# Substitutions in a minibinder against a MerR family regulator

The target was a MerR family transcriptional regulator from Lactobacillaceae.

Target sequence: MGLTISDAANDTGIPITTIRYYDKMGLLPFLARDDNSHRHFSRDDIGMLELINCLKCTGMPLAKIRQFIEMYEAGDSTLPARLALVKQQKKDIEARIAQDQAYLAKVDCKIEIYQKAVDEAELTSKK

Starting binder, 68 residues: DPAWLTGRQRRMLRFMRRGYRRVARDPDASPAKRAFVRLFRRFLRTGSREVFEAIEEFLWRHNLPDIL

Predicted complex (target, then binder):
């Protein structure tokens, strides 16, 4: 009754090779297997797969993702701890955005300096 | 195999060994893949839990699926 790995890839937009990579890394222990030992995803499992992918793409270390998955397998008693971990990831992402915005401002200043130097060099060469 | 390995870690070690053999033979391996080979050799010398876990983080960070 659940989705296959191919269905999960289609539904999430996550490449099937990426989902298989997560499985090999031991990040999908919660998946059921059918009579043919094929992985099946429930609707909740799809949500967890999407979250794992988001956490990876935003830079969460493997150890923290494993901790999150252990909490997920332990059930609803860990919901407050899981919320706290995702809230901390949000803060970490916000800090990186702020840092990159500061670097962008510095690059913009350098662009202005070099543009003026190019303009001055062109005027001097016309003389 | 070190006695501290869990079942999951033993399965991961099998994948790492297969990847190590493939990459060690590949003269065109990327710098990241060559770094994996160096880390795995250190694990073979030491049997260290810390080195094993560092390899896992390295593979994760560098997104090297074709090693596994």
């Amino acid at each position: 009754m659940g989705l296959t790995i191919s269905d999960a890839a289609n539904d999430t937009g996550i490449p099937i090779t990426t989902i298989r990579y997560y499985d090999k890394m031991g990040l999908l222990p919660f998946l059921a297997r059918d009579d043919n030992s094929h992985r099946h995803f429930s609707r909740d499992d799809i949500g967890m797969l999407e979250l794992i992918n988001c956490l990876k793409c935003t830079g969460m270390p493997l150890a923290k993702i494993r901790q999150f998955i252990e909490m997920y397998e332990a059930g609803d008693s860990t919901l407050p701890a899981r919320l706290a971990l995702v809230k901390q990831q949000k803060k970490d992402i916000e800090a990186r955005i702020a840092q990159d915005q500061a670097y962008l401002a510095k690059v913009d200043c350098k662009i202005e300096i070099y543009q003026k130097a190019v303009d001055e060099a062109e005027l001097t060469s016309k003389k | 195999d070190p006695a501290w390995l869990t079942g999951r870690q033993r399965r991961m070690l099998r994948f790492m060994r297969r990847g190590y053999r493939r990459v060690a033979r590949d003269p065109d391996a990327s710098p990241a893949k060559r770094a994996f080979v160096r880390l795995f050799r250190r694990f073979l010398r030491t049997g260290s839990r810390e080195v094993f876990e560092a390899i896992e983080e390295f593979l994760w960070r560098h997104n090297l699926p074709d090693i596994l």

All structures and outcomes here were computed, so each verdict reflects a predicted interface and not a measured affinity.

## E57D and L68F

Predicted affinity was lower with E57D and L68F than for the starting binder, which remained the template. In the template, binder Glu57 lay against target Pro61 and Leu62 and hydrogen-bonded to the backbone of Leu62 and Ala63. The binder's last residue, Leu68, rested on target Tyr21, Lys24 and Met25. The mutant could not be placed reliably on the target. Aspartate may have been too short to reach that backbone, or phenylalanine too bulky for the terminal site.

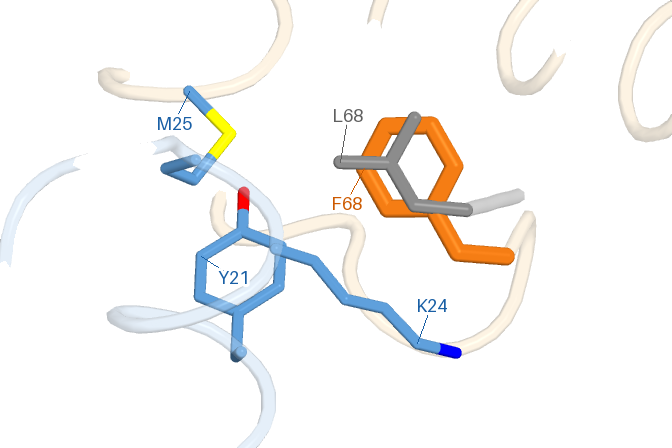
L68F overlaid on the template's pose near target Tyr21, Lys24 and Met25, with the old side chain gray, the new one orange and target residues blue. Here and below, any dashes link polar atoms that lie close in one sampled model; a bond that most other predictions lack is treated as absent in the text.

## R8E and E57Y

The pair R8E and E57Y was predicted to be severely damaging. Arg8, in the binder's first helix, had sat close to the like-charged target Arg66, so glutamate might have been expected to suit that spot. Tyrosine at binder position 57, however, replaced a backbone-binding carboxylate with a large ring. No dependable binding mode emerged to separate the two effects.

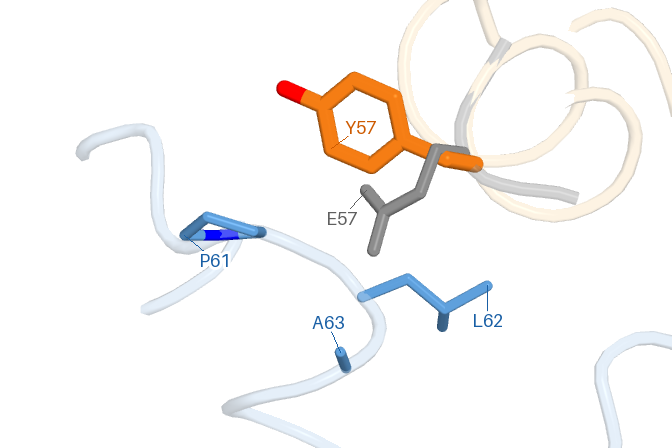
E57Y superimposed on the template's pose, with target Pro61, Leu62 and Ala63.

## E56S and E57R

Combining E56S with E57R had a strongly negative predicted effect. Glu56, in the binder's third helix, had formed a salt bridge with target Arg66. The mutant's position was uncertain, but serine could not supply that charge, and Arg57 offered hydrogen-bond donors where the target's backbone amides probably needed an acceptor.

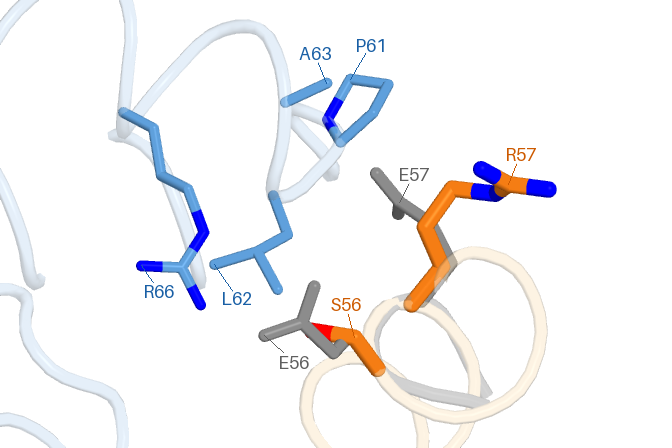
E56S and E57R laid onto the template's pose beside target Pro61, Leu62, Ala63 and Arg66.

## F15V and E57S

With F15V and E57S, predicted affinity was lower. Binder Phe15 had leaned on target Lys24, and valine offered less surface to cover the lysine's hydrocarbon stem. Serine could still form hydrogen bonds, but lacked the reach and charge of binder Glu57. Both explanations were inferences, since the modelled complex was unreliable.

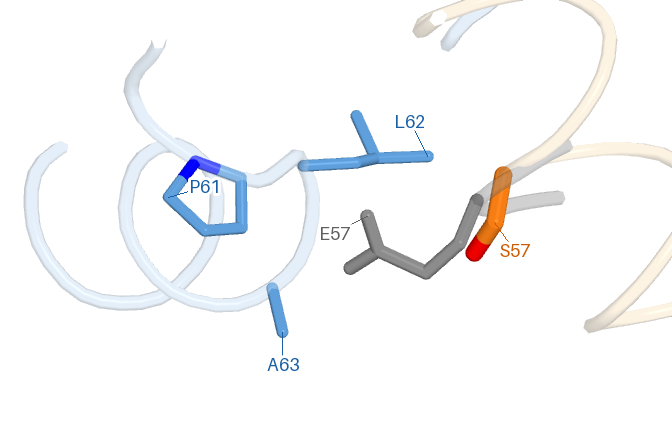
E57S beside target Pro61, Leu62 and Ala63.

## R8G, M12V, F15L and E57A

The predicted effect of R8G, M12V, F15L and E57A was negative. In the template, binder Arg8, Met12 and Phe15 lined one face of the first helix and met target Arg66, Met25 and Lys24, respectively. All became smaller, while alanine removed the hydrogen-bonding group at binder position 57. Glycine may also have loosened the helix, although no clear pose was available to show which loss mattered.

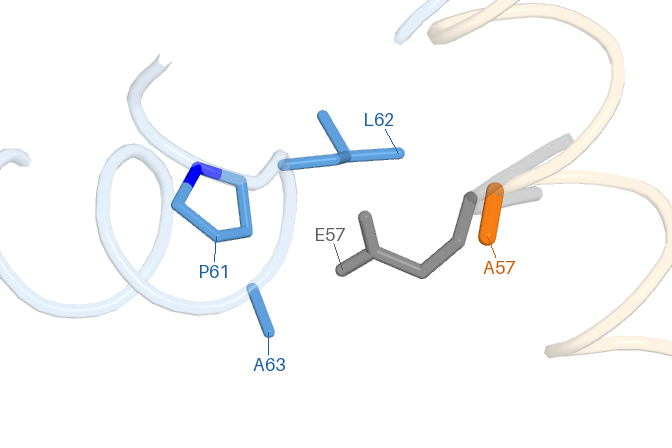
E57A with target Pro61, Leu62 and Ala63.

## P65M and L68I

P65M and L68I together were predicted to be advantageous, and this mutant became the template. In the binder's tail, Pro65 had touched target Tyr21, whereas Met65 also reached Thr18. Binder Ile68 no longer packed against target Lys24 but kept its backbone hydrogen bond to that residue and its contacts with Tyr21 and Met25. Binder Trp60 also gained contact with target Tyr21. The longer, flexible methionine plausibly helped the tail settle around this aromatic ring, though neither substitution was tested alone.

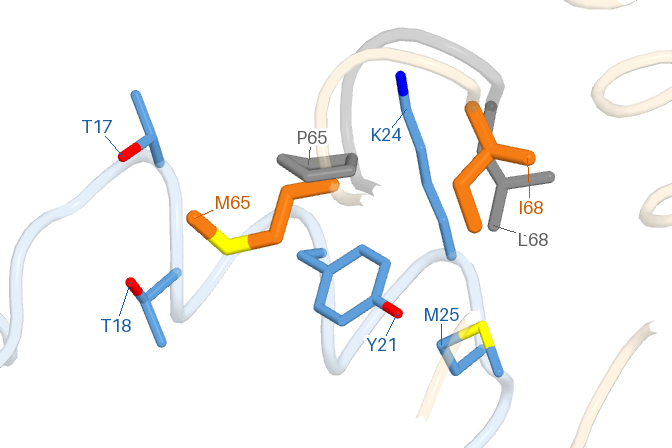
P65M and L68I near target Thr17, Thr18, Tyr21, Lys24 and Met25.

## M12I, F15L, W60F and I68K

Against the new template, the mutant carrying M12I, F15L, W60F and I68K had lower predicted affinity. Binder Ile12 and Leu15 still met target Met25 and Lys24. Binder Phe60 stayed among target Tyr22, Leu27, Lys56, Leu62 and Ile65, but lost tryptophan's contact with Pro61 and its hydrogen bond to the Met60 backbone, as expected for a ring without an NH. Binder Lys68 made no lasting contact. Binder Glu57 also lost its bond to target Ala63, and binder Met65 left target Thr18, so the cost may have been spread across the interface.

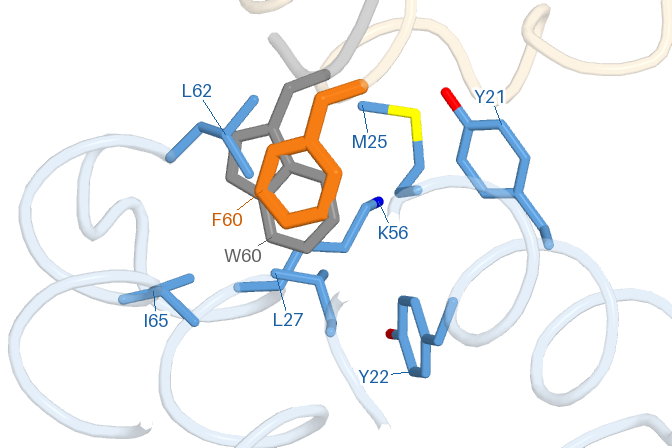
W60F among target Tyr21, Tyr22, Met25, Leu27, Lys56, Leu62 and Ile65.

## R8Q and E57L

Predicted affinity was much lower after R8Q and E57L. Glutamine removed the binder's positive charge near target Arg66, but any relief was evidently insufficient, and the mutant found no convincing placement. The leucine side chain could not hydrogen-bond to the backbone of target Leu62 and Ala63, which suggested that hydrophobic contact alone was not enough there.

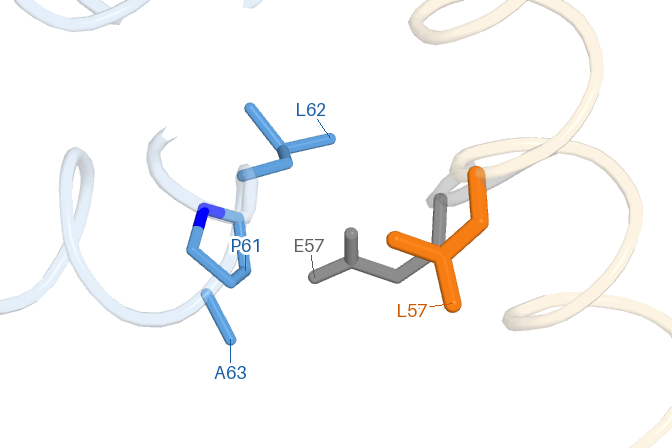
E57L next to target Pro61, Leu62 and Ala63.

## E57Q and M65I

E57Q with M65I was predicted to be damaging. Glutamine preserved the length of binder Glu57 but not its charge, which may have mattered because target Leu62 and Ala63 began a helix, where exposed amides attract anions. Isoleucine also had less reach than binder Met65, which had spanned target Thr18 and Tyr21. The mutant's own contacts could not be assigned with confidence.

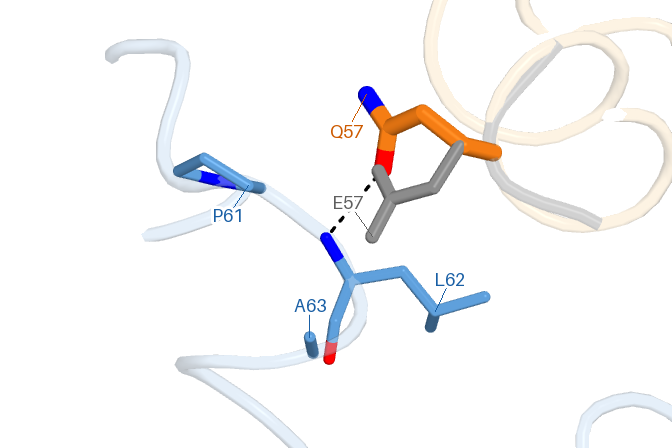
E57Q at target Pro61, Leu62 and Ala63.

## R8Q and M12D

R8Q and M12D had a negative predicted effect. Binder Gln8, in place of the arginine near target Arg66, hydrogen-bonded to the backbone of target Lys24 and Met25. Binder Asp12 stayed against target Met25 and added a salt bridge with Arg66, while binder Leu59 lost its backbone hydrogen bond to target Tyr21. These mostly favorable changes did not readily explain the result. One possibility was the cost of stripping water from an aspartate beside a nonpolar surface.

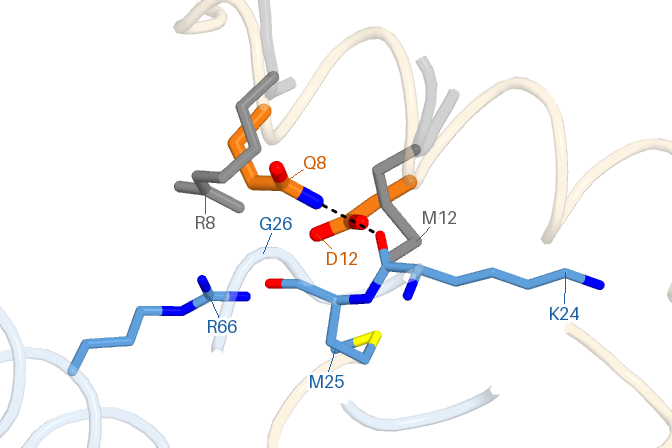
R8Q and M12D with target Lys24, Met25, Gly26 and Arg66.

## R8D, E56M, L64S and M65Q

The set R8D, E56M, L64S and M65Q lowered predicted affinity. Methionine could not keep binder Glu56's salt bridge with target Arg66, and an acid at binder position 8 did not rescue the design. The tail also became more polar where binder Leu64 had grazed target Tyr21 and binder Met65 had covered target Thr18 and Tyr21. The pose was poorly defined even though binder Glu57 was intact.

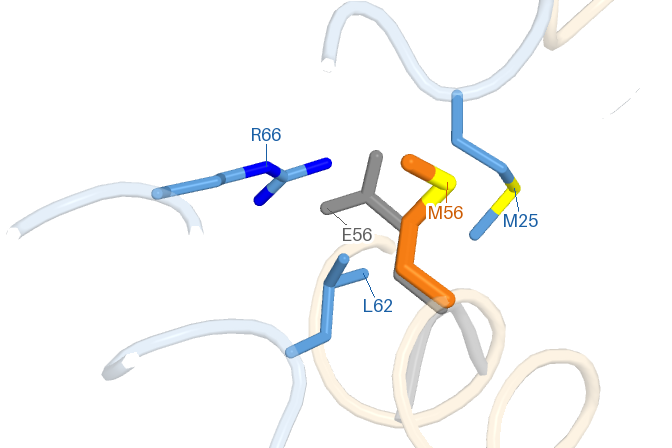
E56M near target Met25, Leu62 and Arg66.

## R8F, F15K, E57N and M65W

A large drop in predicted affinity followed R8F, F15K, E57N and M65W. Asparagine was shorter than binder Glu57 and uncharged, lysine put a positive charge where binder Phe15 had met target Lys24, and tryptophan may have crowded target Thr18 and Tyr21. Without a trustworthy complex, the part played by each, or by binder Phe8, remained unknown.

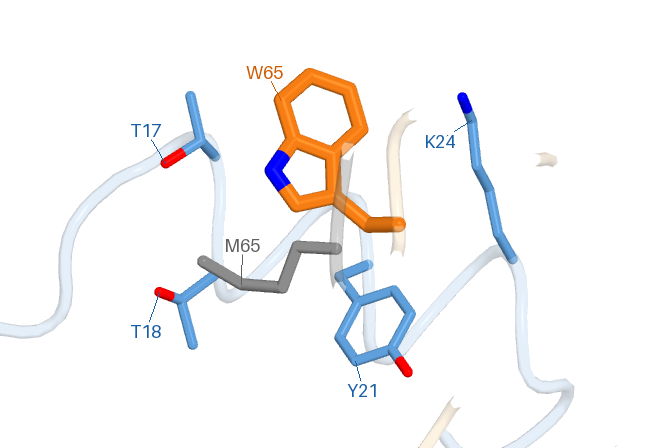
M65W beside target Thr17, Thr18, Tyr21 and Lys24.

## E56Y and E57R

E56Y and E57R were predicted to be highly damaging. As in the earlier Arg57 mutant, the binder lost the acids that had engaged target Arg66 and the Leu62 and Ala63 backbone, and it had no well-defined placement. Serine and tyrosine at binder position 56 fared similarly, which pointed toward the shared change in charge more than to size at that position.

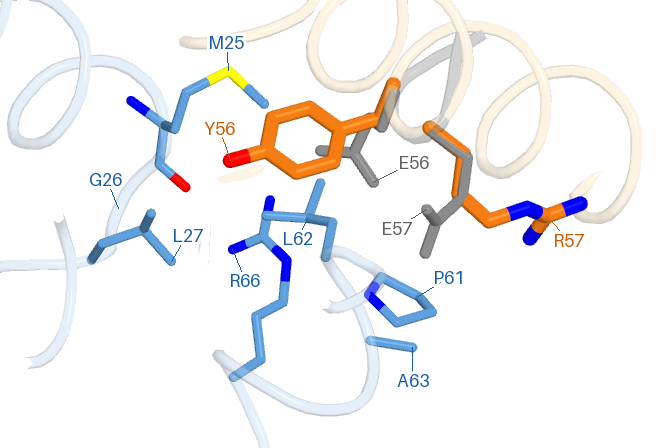
E56Y and E57R overlaid on the template's pose, with target residues including Pro61, Leu62, Ala63 and Arg66.

## E57I and I68L

For E57I and I68L, the predicted effect was strongly negative. Leucine at binder position 68 had already fitted against target Tyr21, Lys24 and Met25 in the starting design. The likelier cause was therefore binder Ile57, whose side chain could not accept hydrogen bonds from the target backbone, though the model was too uncertain to confirm this.

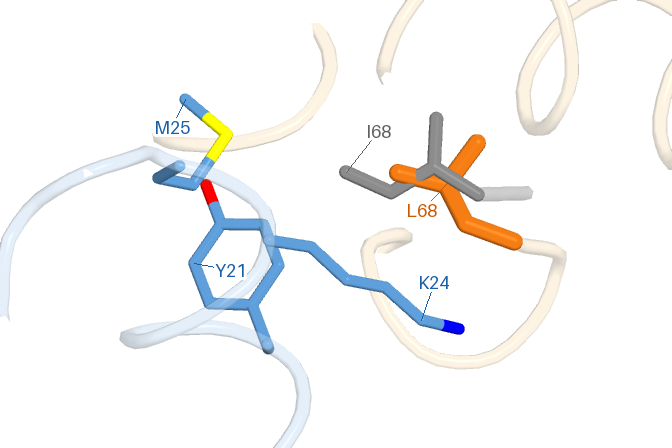
I68L with target Tyr21, Lys24 and Met25.

## R8Q, A24R, E57D and M65T

Predicted affinity was lower for R8Q, A24R, E57D and M65T. Binder Asp57 made no persistent target contact, supporting the idea that glutamate's length mattered as well as its charge. Binder Thr65 kept target Tyr21 but lost Thr18, and binder Arg24, like the alanine before it, did not engage the target. Binder Gln8 bonded to the backbone of target Lys24 and touched Gly26, and binder Arg11 gained a salt bridge with target Asp23, but these additions apparently did not cover the losses.

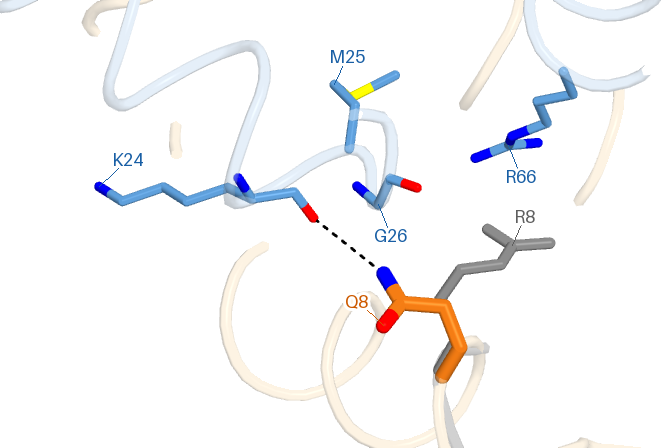
R8Q near target Lys24, Met25, Gly26 and Arg66.

## L59E and I68V

L59E and I68V were predicted to be tolerated, with about the same outcome as the template, which was retained. Binder Glu59 only brushed target Tyr21, to which Leu59 had made a backbone hydrogen bond. The smaller binder Val68 lost target Met25 but held on to Tyr21 and Lys24. New contacts may have compensated: binder Arg8 reached target Met25 and the Lys24 backbone, and binder Met12 met target Lys24.

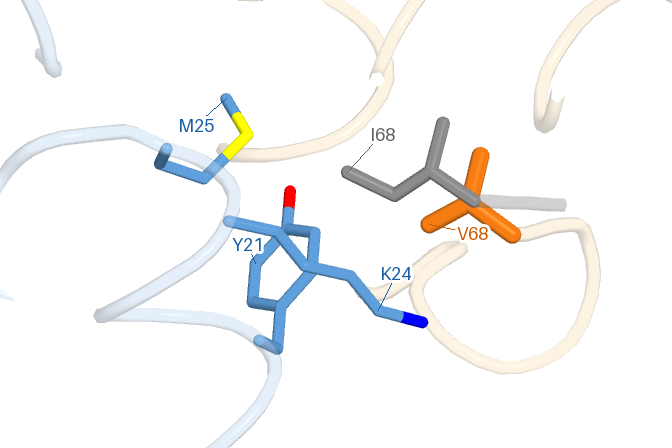
I68V beside target Tyr21, Lys24 and Met25.

## R8F and F15R

Predicted affinity was higher with R8F and F15R, and both were carried into the template. Binder Phe8 lay against target Met25 and Gly26, replacing a likely repulsion from Arg66 with nonpolar contact. Binder Arg15 rested on target Lys24 as phenylalanine had, perhaps using its long aliphatic stem. Position 8 showed the clearer change, but its contribution was not isolated, and R8F had earlier appeared in a much poorer mutant that lacked binder Glu57.

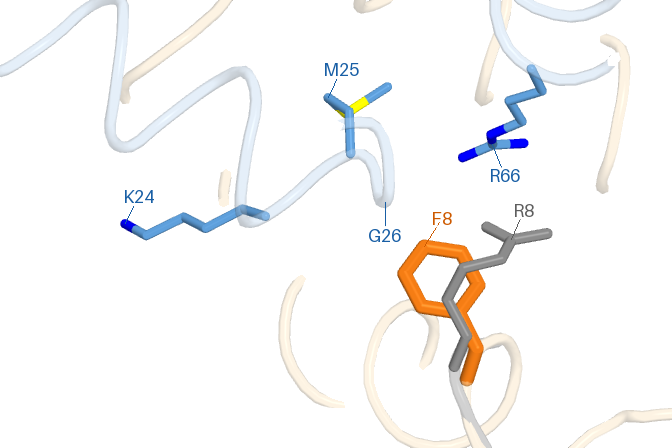
R8F with target Lys24, Met25, Gly26 and Arg66.

## F58H, L59I, N63T and L64M

The predicted effect of F58H, L59I, N63T and L64M was positive, and all were kept. Binder Ile59 preserved the backbone hydrogen bond to target Tyr21 and added contact with Met25. Binder Asn63 had only skimmed target Tyr21 and Lys56, whereas Thr63 packed against both and hydrogen-bonded to Lys56. Binder position 58 still had no stable target contact, and position 64 remained marginal. The β-branched residues at 59 and 63 thus seemed the likeliest contributors, although neither was tested separately.

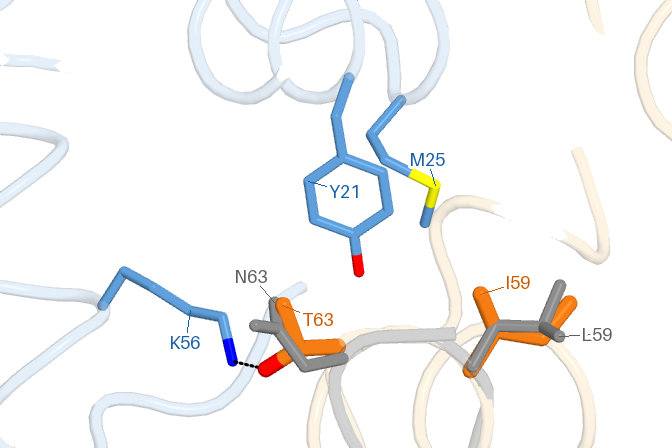
L59I and N63T near target Tyr21, Met25 and Lys56.

## The final design and what the target favored

The last mutant was the best overall, with far higher predicted affinity than the starting binder and a confidently modelled interface. It carried R8F, F15R, F58H, L59I, N63T, L64M, P65M and L68I.

Final sequence: DPAWLTGFQRRMLRRMRRGYRRVARDPDASPAKRAFVRLFRRFLRTGSREVFEAIEEHIWRHTMMDII

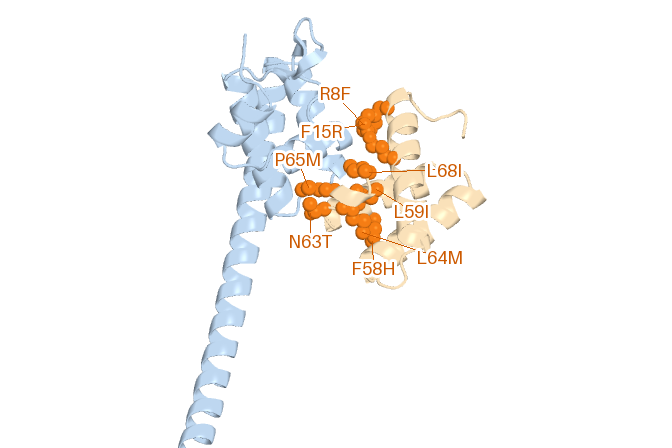
The whole final complex, with the target pale blue, the binder pale orange and side chains that differ from the start shown as orange spheres.

The predictions favored a binder anchored by its third helix. Binder Glu57 supplied a long acidic side chain to the backbone of target Leu62 and Ala63, and every mutant that replaced it fared worse, although each also carried other substitutions. Binder Glu56 paired with target Arg66. Binder Trp60 filled the largely hydrophobic site around target Tyr22, Leu27, Leu62 and Ile65 while bonding to the Met60 backbone.

Around that anchor, the predictions favored nonpolar cover for target Tyr21 and Met25, provided by binder Phe8, Met12, Ile59, Met65 and Ile68. A small hydroxyl-bearing residue at binder position 63 suited target Lys56, and either phenylalanine or arginine at binder position 15 could lie against target Lys24.

The changes to avoid, judged from combined substitutions, were shortening, neutralizing or reversing the acid at binder position 57, removing the acid at 56, trading Trp60 for phenylalanine, and placing aspartate at 12 or lysine at 68. Extra salt bridges did not raise predicted affinity in mutants that also gave up nonpolar side chains or established hydrogen bonds.